Substitutions in a minibinder designed against DinB

The target was the damage-inducible protein DinB from Terriglobia.

Target sequence: MNPAEAKGIANMWIEGIEREYETTKKVVAAIPESQLDFKLGDKGRTMRELAWHLVASEAWFADGIIKGDFSHAEAAAPAGGVSAMTAFYNNELPGKIAKVKQLSGDDLSKIINFFGVMQVPNVMLLGFWNNHSIHHRGQLSTYLRAVNAHVPSIYGGSADEPFQMPAGA

Starting minibinder: MLPLEERIARLRAKVEARLAEVRSAPDADSPDNRFLAELLERMRRKLETTAPSLEFFVDMPLDDPEFEGFLAMGLAWDRYQRRHS

A model of the two together, with the target as the first chain:
Amino acid sequence: MNPAEAKGIANMWIEGIEREYETTKKVVAAIPESQLDFKLGDKGRTMRELAWHLVASEAWFADGIIKGDFSHAEAAAPAGGVSAMTAFYNNELPGKIAKVKQLSGDDLSKIINFFGVMQVPNVMLLGFWNNHSIHHRGQLSTYLRAVNAHVPSIYGGSADEPFQMPAGA
Amino acid sequence: MLPLEERIARLRAKVEARLAEVRSAPDADSPDNRFLAELLERMRRKLETTAPSLEFFVDMPLDDPEFEGFLAMGLAWDRYQRRHS
Repeated sequence: MNPAEAKGIANMWIEGIEREYETTKKVVAAIPESQLDFKLGDKGRTMRELAWHLVASEAWFADGIIKGDFSHAEAAAPAGGVSAMTAFYNNELPGKIAKVKQLSGDDLSKIINFFGVMQVPNVMLLGFWNNHSIHHRGQLSTYLRAVNAHVPSIYGGSADEPFQMPAGA
Repeated sequence: MLPLEERIARLRAKVEARLAEVRSAPDADSPDNRFLAELLERMRRKLETTAPSLEFFVDMPLDDPEFEGFLAMGLAWDRYQRRHS
């Protein structure tokens, strides 16, 4: 993959990532503090673990893509609950996305030796980031429904946020 | 969180099961399945190491969608290279 091709692909993924960031903010912020220990099934993540994995993994992908190296841990979960996780996401992700946008075609076409087992161009990890985040956000929306919380609109509405504004507020 | 050794064992079991699937498939000798077998073998060898990077590898987000997503990304790049070589 040549540098110009890598840059073109990256620009398409970055537009998606920026759009999804705003939606993910809403979904994480909708978590009721009282429900952070809720689990869907015996072997699933808690609401807290799922929400934190969602936001921390985005920072993990971003940092790896910026460095061209993925030999780092996800950030540790903060003390506190929903407000701490949303603060992390709001404070950390915009600056990281801005740095990703500044990467050159050479940075993006660099072959990453991903954990010593897989070699892929750095730009492909933008796609993995976006797909991973959308997947877990869908899981989180299911958790919100399961605890009867408000489910924000994601793509053109939800049962709680219909595509058209309800009449008679 | 599960102990590290249990997390290693779970990922090893997934890798071994998937490798057995690939090797027993009717199309085991296809370019795709040869690539997947080699990738899964490298993952299995990684899980046998004591390198400092092992903990990061095991703790990469590898539940079922993430594990298959990881393999699919590698395969997509391998297919791209075969088309452009």

All structures were generated by a model, and the effects on binding were predicted from those structures rather than measured.

The first design carried F57R and left predicted affinity about the same. F57, in the binder's third helix, had rested against target F115, whereas the arginine only grazed target W60, H72, A73 and E74. Binder K46 also lost its hydrogen bond to the backbone of target F115. These contacts appeared dispensable here, and the starting sequence remained the parent.

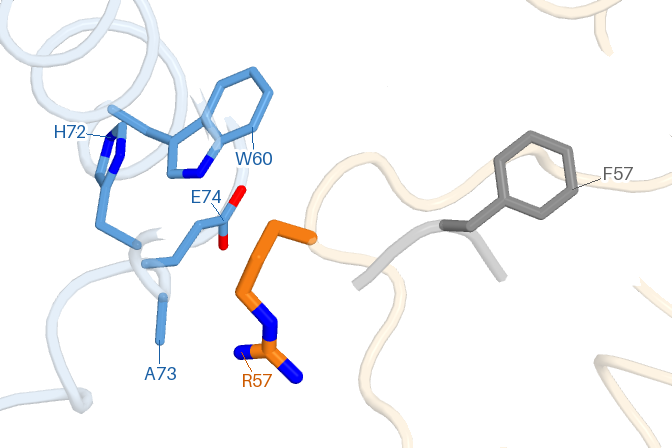
F57R near target W60, H72, A73 and E74, with the old binder overlaid on the new pose, the old side chain gray, the new one orange and target residues blue. Here and below, any dashes link polar atoms that lie close in one sampled model; the description keeps to bonds found in a majority of the models.

T50P+S53N was predicted to improve binding and became the parent. Neither loop position had made a lasting contact before. P50 still made none, but N53 hydrogen-bonded to the backbone of target F70 and lay against target S71 and F115. The amide may have anchored the loop while the proline stiffened it, although neither substitution was tested alone.

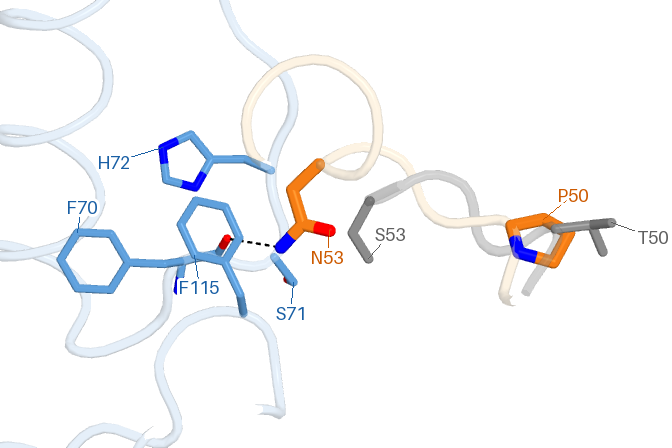
T50P+S53N with target F70, S71, H72 and F115, the old binder superimposed on the new pose.

With F56W+Y80A, predicted binding was essentially unchanged. In the parent, binder F56 now sat against target H53, S57, W60, E74 and F115, and tryptophan kept all of these except W60. Alanine removed the faint contacts of binder Y80, in the fourth helix, with target M1 and E5. Unless the effects cancelled, a larger ring was acceptable at position 56 and the tyrosine mattered little. The pair was not kept.

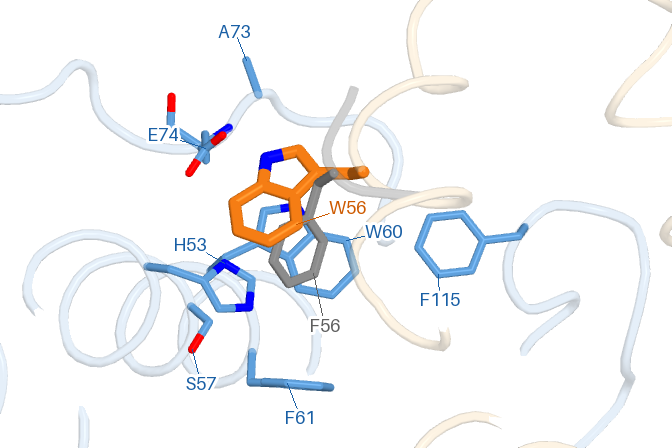
F56W among target H53, S57, W60, F61, A73, E74 and F115.

L62I made no appreciable difference to the prediction and was set aside. Both leucine and isoleucine at this loop position merely brushed target R45, so moving the branch point of the side chain probably had little to disturb.

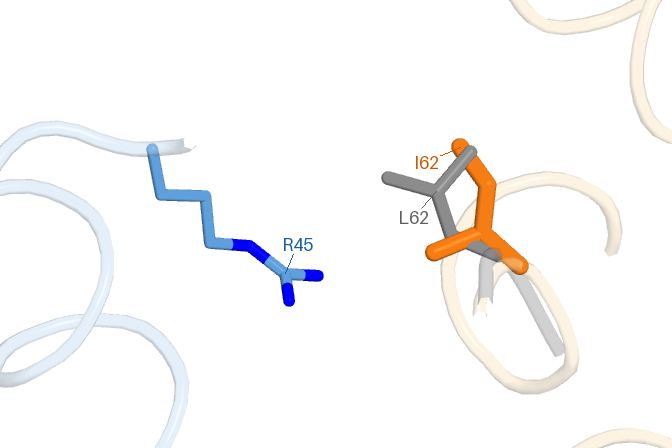
L62I beside target R45.

The F70V design was predicted to bind worse. From the fourth helix, binder F70 had reached into a hydrophobic patch formed by target F114, F115, V117, M118 and F128. Valine touched only F128. Although still nonpolar, it was presumably too short to cover the patch, and a new hydrogen bond from binder W77 to the backbone of target Q119 did not make up the difference.

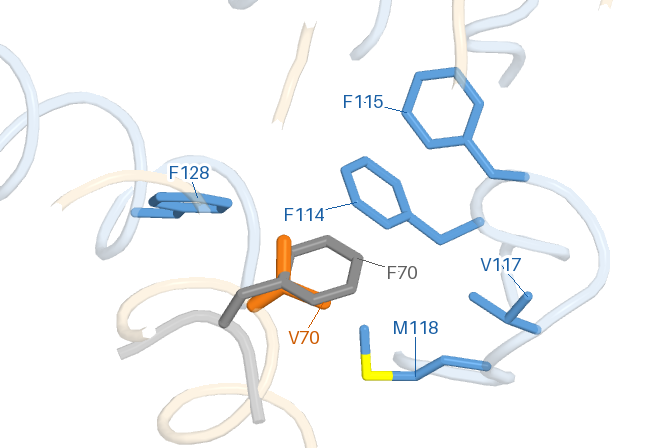
F70V with target F114, F115, V117, M118 and F128.

F56Y lowered predicted affinity. The tyrosine, in the third helix, stayed on target F115 but left target H53, S57, W60 and E74 for S71, H72 and A73. Binder D63 also lost its hydrogen bond to target Q139. Since the larger tryptophan had been tolerated alongside Y80A, bulk alone was an unlikely cause. More plausibly, the hydroxyl at the tip of the ring fitted poorly where the phenylalanine had been.

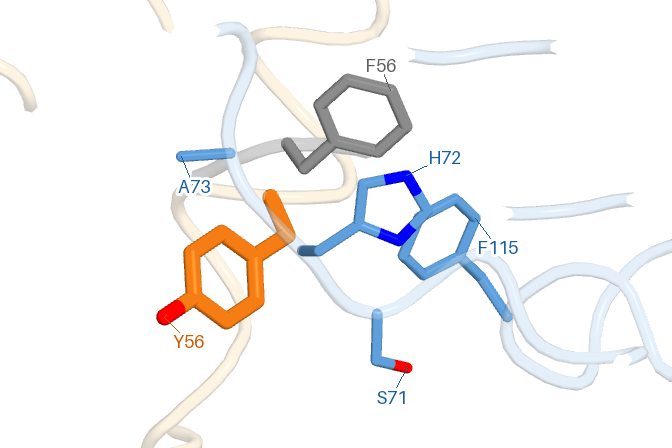
F56Y with target S71, H72, A73 and F115, the old binder overlaid on the new pose.

L62Q was neutral by the model. Glutamine made fuller contact with target R45 than leucine had, but binder D59 came close to the like charge of target E74. Either these changes offset each other or, as L62I had suggested, this loop position had little influence. Leucine was retained.

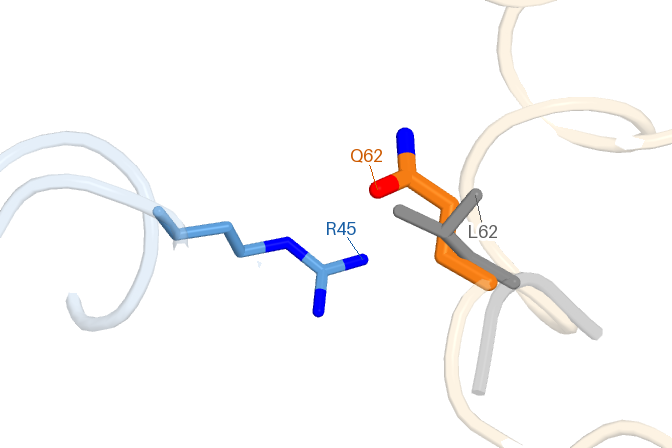
L62Q beside target R45.

G74Q brought a large predicted loss. The glycine, in the fourth helix, had only skimmed target M118. Glutamine pressed against that residue and hydrogen-bonded to the backbone of target Q119, while binder D63 lost its bond to target Q139 and binder P65 left target H135. The local additions looked favorable, but a glycine can let a helix approach its partner closely, and a long side chain may have disturbed that fit.

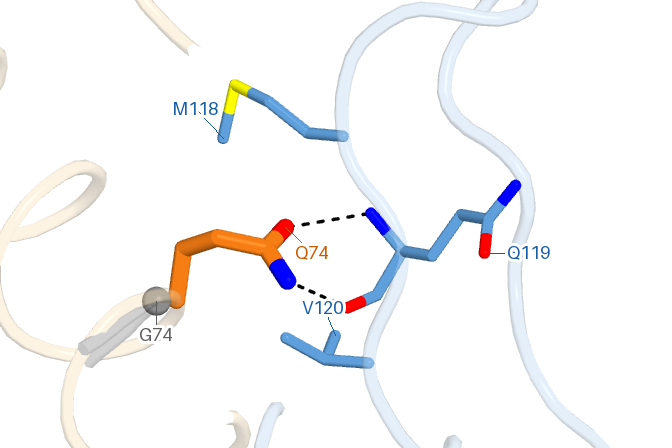
G74Q near target M118, Q119 and V120.

Predicted affinity was higher with E66M, which was carried forward. In the fourth helix, the glutamate had hydrogen-bonded to target H132 and H136. Methionine gave up those bonds and lay against target F128, H132 and H135. Burying a carboxylate costs hydration that hydrogen bonds do not always repay, so a flexible nonpolar chain may have suited these aromatic rings better. Contacts also appeared elsewhere, including one between binder M73 and target M124.

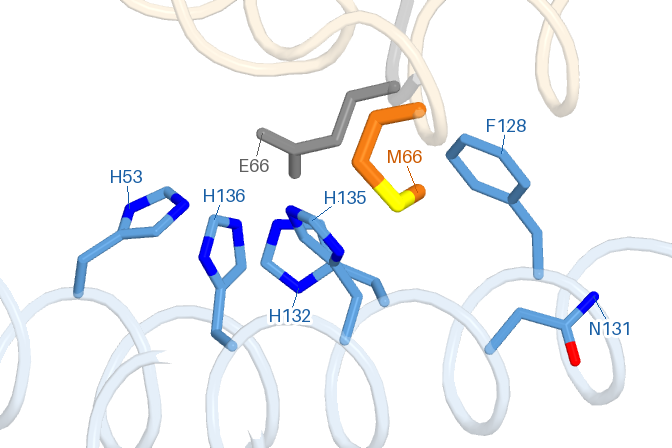
E66M among target H53, F128, N131, H132, H135 and H136.

M73L was predicted to bind about as well as the new parent and was not adopted. Binder M73, farther along the fourth helix, had touched target F114, M118, M124, L125 and F128. Leucine kept all but L125, and apparently served equally well on this nonpolar surface.

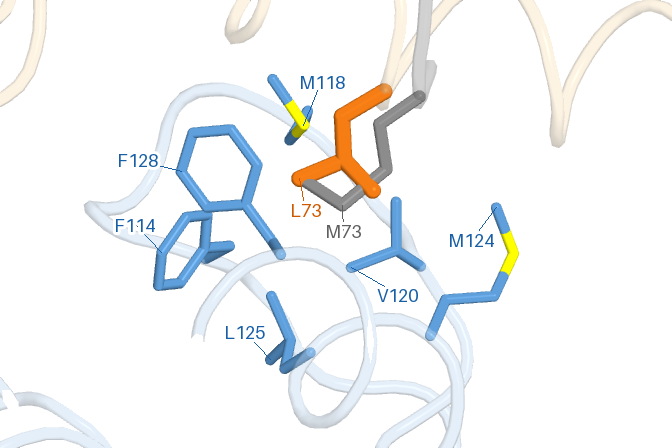
M73L with target F114, M118, V120, M124, L125 and F128.

By the model, the M66I+F70G design was less likely to bind. Isoleucine preserved the methionine's contacts with target F128, H132 and H135. Glycine, however, vacated the patch that binder F70 had covered, leaving only marginal contact with target M118 and F128. Loss of the ring was the likelier cause, given the result for F70V, but a contribution from M66I could not be excluded.

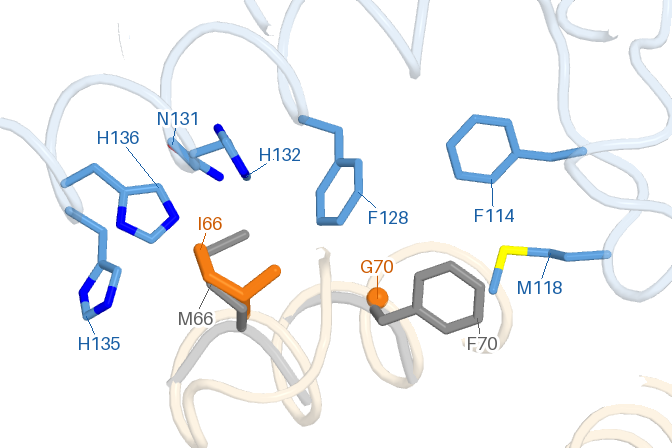
M66I+F70G with target F114, M118, F128, N131, H132, H135 and H136.

M73R left the prediction roughly where it was, and the parent stood. Arginine remained on target F128 but gave up the methionine's contacts with target F114, M118, M124 and L125. Those losses did not explain a neutral result. New contacts, such as binder F56 with target F61 and binder M60 with target F114, may have compensated, or position 73 may have mattered less than its many neighbors implied.

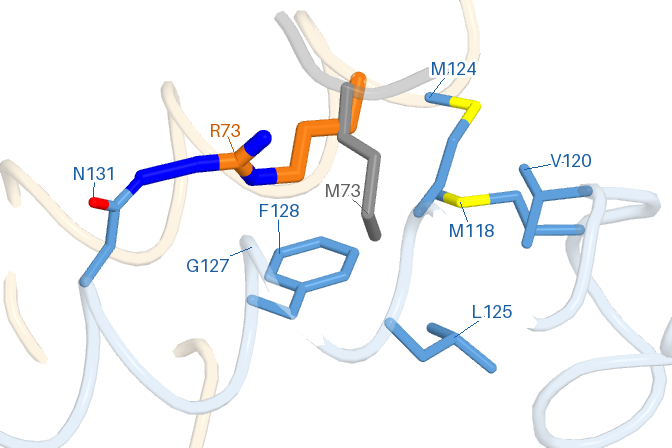
M73R with target M118, V120, M124, L125, G127, F128 and N131.

S24A+G69A gave neither a predicted gain nor a loss and was dropped. Position 24, in the first helix, had no persistent contact with the target as either residue. Position 69, in the fourth, stayed at the fringe of target F128, where there seemed to be room for a methyl group but little to gain from one.

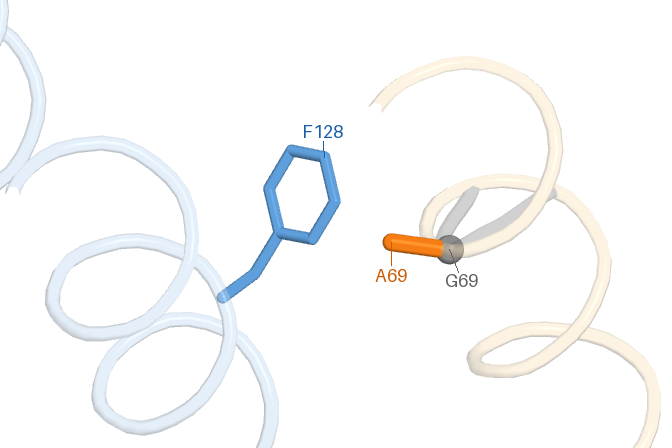
G69A beside target F128.

For E6P, predicted affinity was similar to the parent's. The glutamate, early in the first helix, had made glancing contact with target K43, and proline made no consistent contact. Binder L2 also left target K43, while the backbone of binder D59 gained a hydrogen bond to target R45. The loose pairing of opposite charges had probably contributed little. The substitution was not kept.

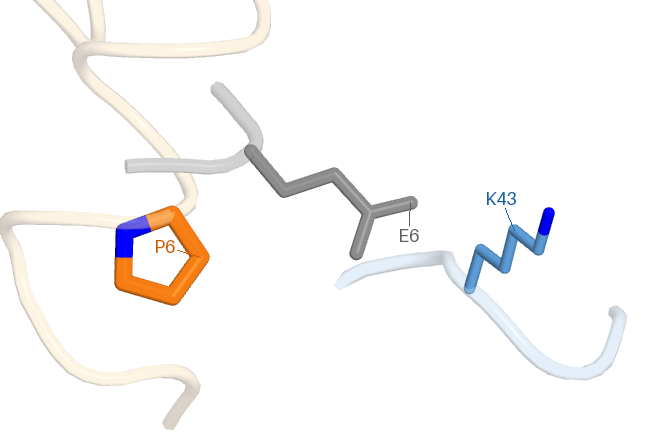
E6P near target K43.

M1I+F70Y was predicted to impair binding. At the binder's N terminus, M1 had leaned on target E49 and hydrogen-bonded to it through its own backbone, whereas isoleucine made only fleeting contacts in that area. Binder Y70 kept target F114, V117, M118 and F128 but lost F115. A hydroxyl may have been unwelcome in this nonpolar patch, or the loosened terminus may have been responsible. The design could not separate the two.

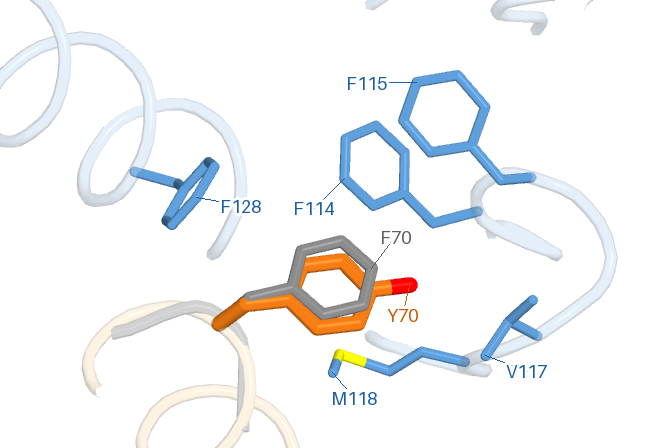
F70Y with target F114, F115, V117, M118 and F128.

The G74R design was predicted to bind far worse. Where glycine had scarcely reached target M118 and V120, arginine lay against M118 and hydrogen-bonded to the backbone of target Q119, just as glutamine had. A neutral and a charged side chain had now fared alike, which pointed to limited space more than to charge, though the contacts themselves did not reveal the penalty.

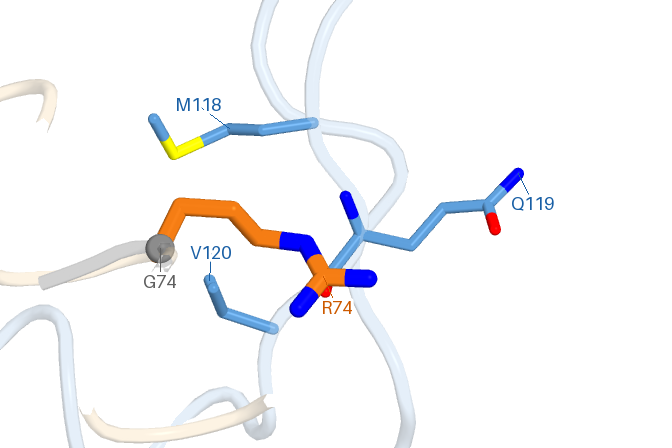
G74R near target M118, Q119 and V120.

L39M produced a predicted gain and was incorporated into the parent. From the second helix, both leucine and methionine touched target V117 and M118. The differences lay elsewhere: binder R42 gained contact with target G116 and a hydrogen bond to the backbone of target V117, and binder P52 met target A73, although some other contacts lapsed. The unbranched methionine may have let the helix settle more comfortably against this edge of the target.

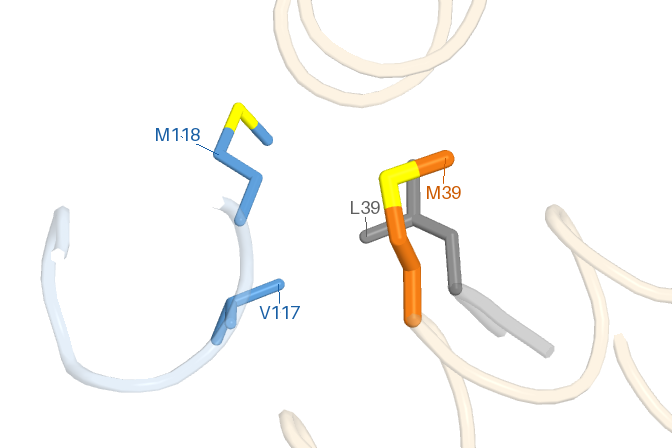
L39M beside target V117 and M118.

Predicted affinity was much lower with M43L. Leucine, like methionine, contacted target V117 from the second helix. However, binder R42 lost both its contact with target G116 and its bond to the V117 backbone, and binder K46 came away from target F115. As at position 39, methionine was preferred to leucine, perhaps because a branched side chain shifted the helix enough to unseat its neighbors. M43 was retained.

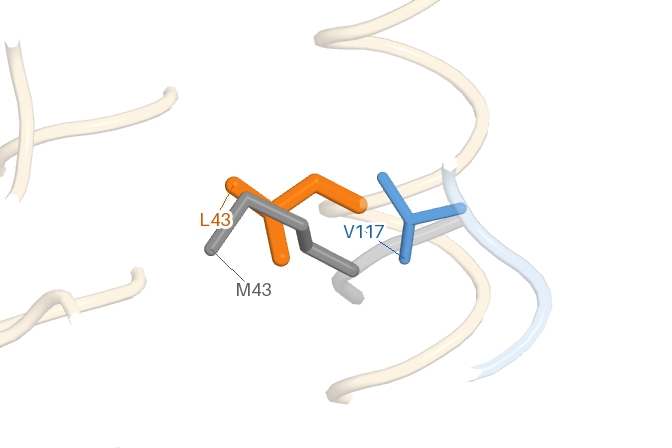
M43L beside target V117.

The best design overall carried L39M+T50P+S53N+E66M. It was predicted to bind far better than the starting minibinder, and its interface was modelled with confidence.

Its sequence: MLPLEERIARLRAKVEARLAEVRSAPDADSPDNRFLAEMLERMRRKLETPAPNLEFFVDMPLDDPMFEGFLAMGLAWDRYQRRHS

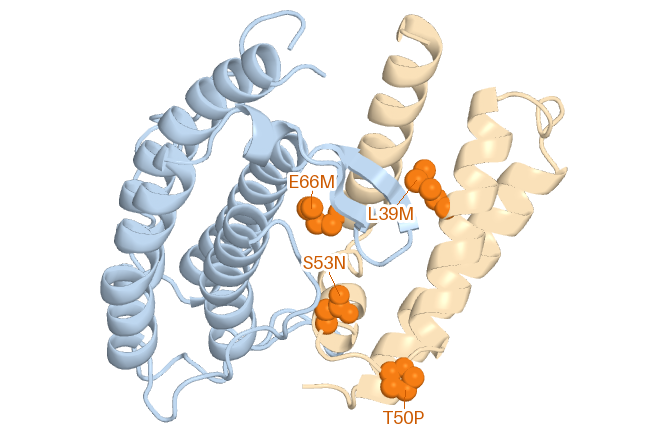
The whole final complex, with the target pale blue, the binder pale orange and the side chains that differ from the start as orange spheres.

Taken together, the predictions favored a binder that covered the hydrophobic surface of target F114, F115, V117, M118 and F128 with closely fitted side chains. This meant phenylalanine at binder position 70, methionines at 39 and 43 against target V117, and methionine in place of glutamate at 66, beside target F128, H132 and H135. Around that core, they favored an aromatic ring without a hydroxyl at binder position 56, and the loop pair P50 and N53, with the asparagine bonded to the target backbone. Binder D63, salt-bridged to target R45, and binder W77, lying on target I111, V120, P121 and M124, also belonged to the interface but were never varied. Binder positions 57, 62 and 73 tolerated the replacements tried.

The predictions argued most strongly against a long side chain in place of binder G74 and against leucine at 43, and also against a small residue at 70 or tyrosine at 56. Added hydrogen bonds were no guarantee of higher predicted affinity, which seemed to depend more on how well each side chain fitted the space available.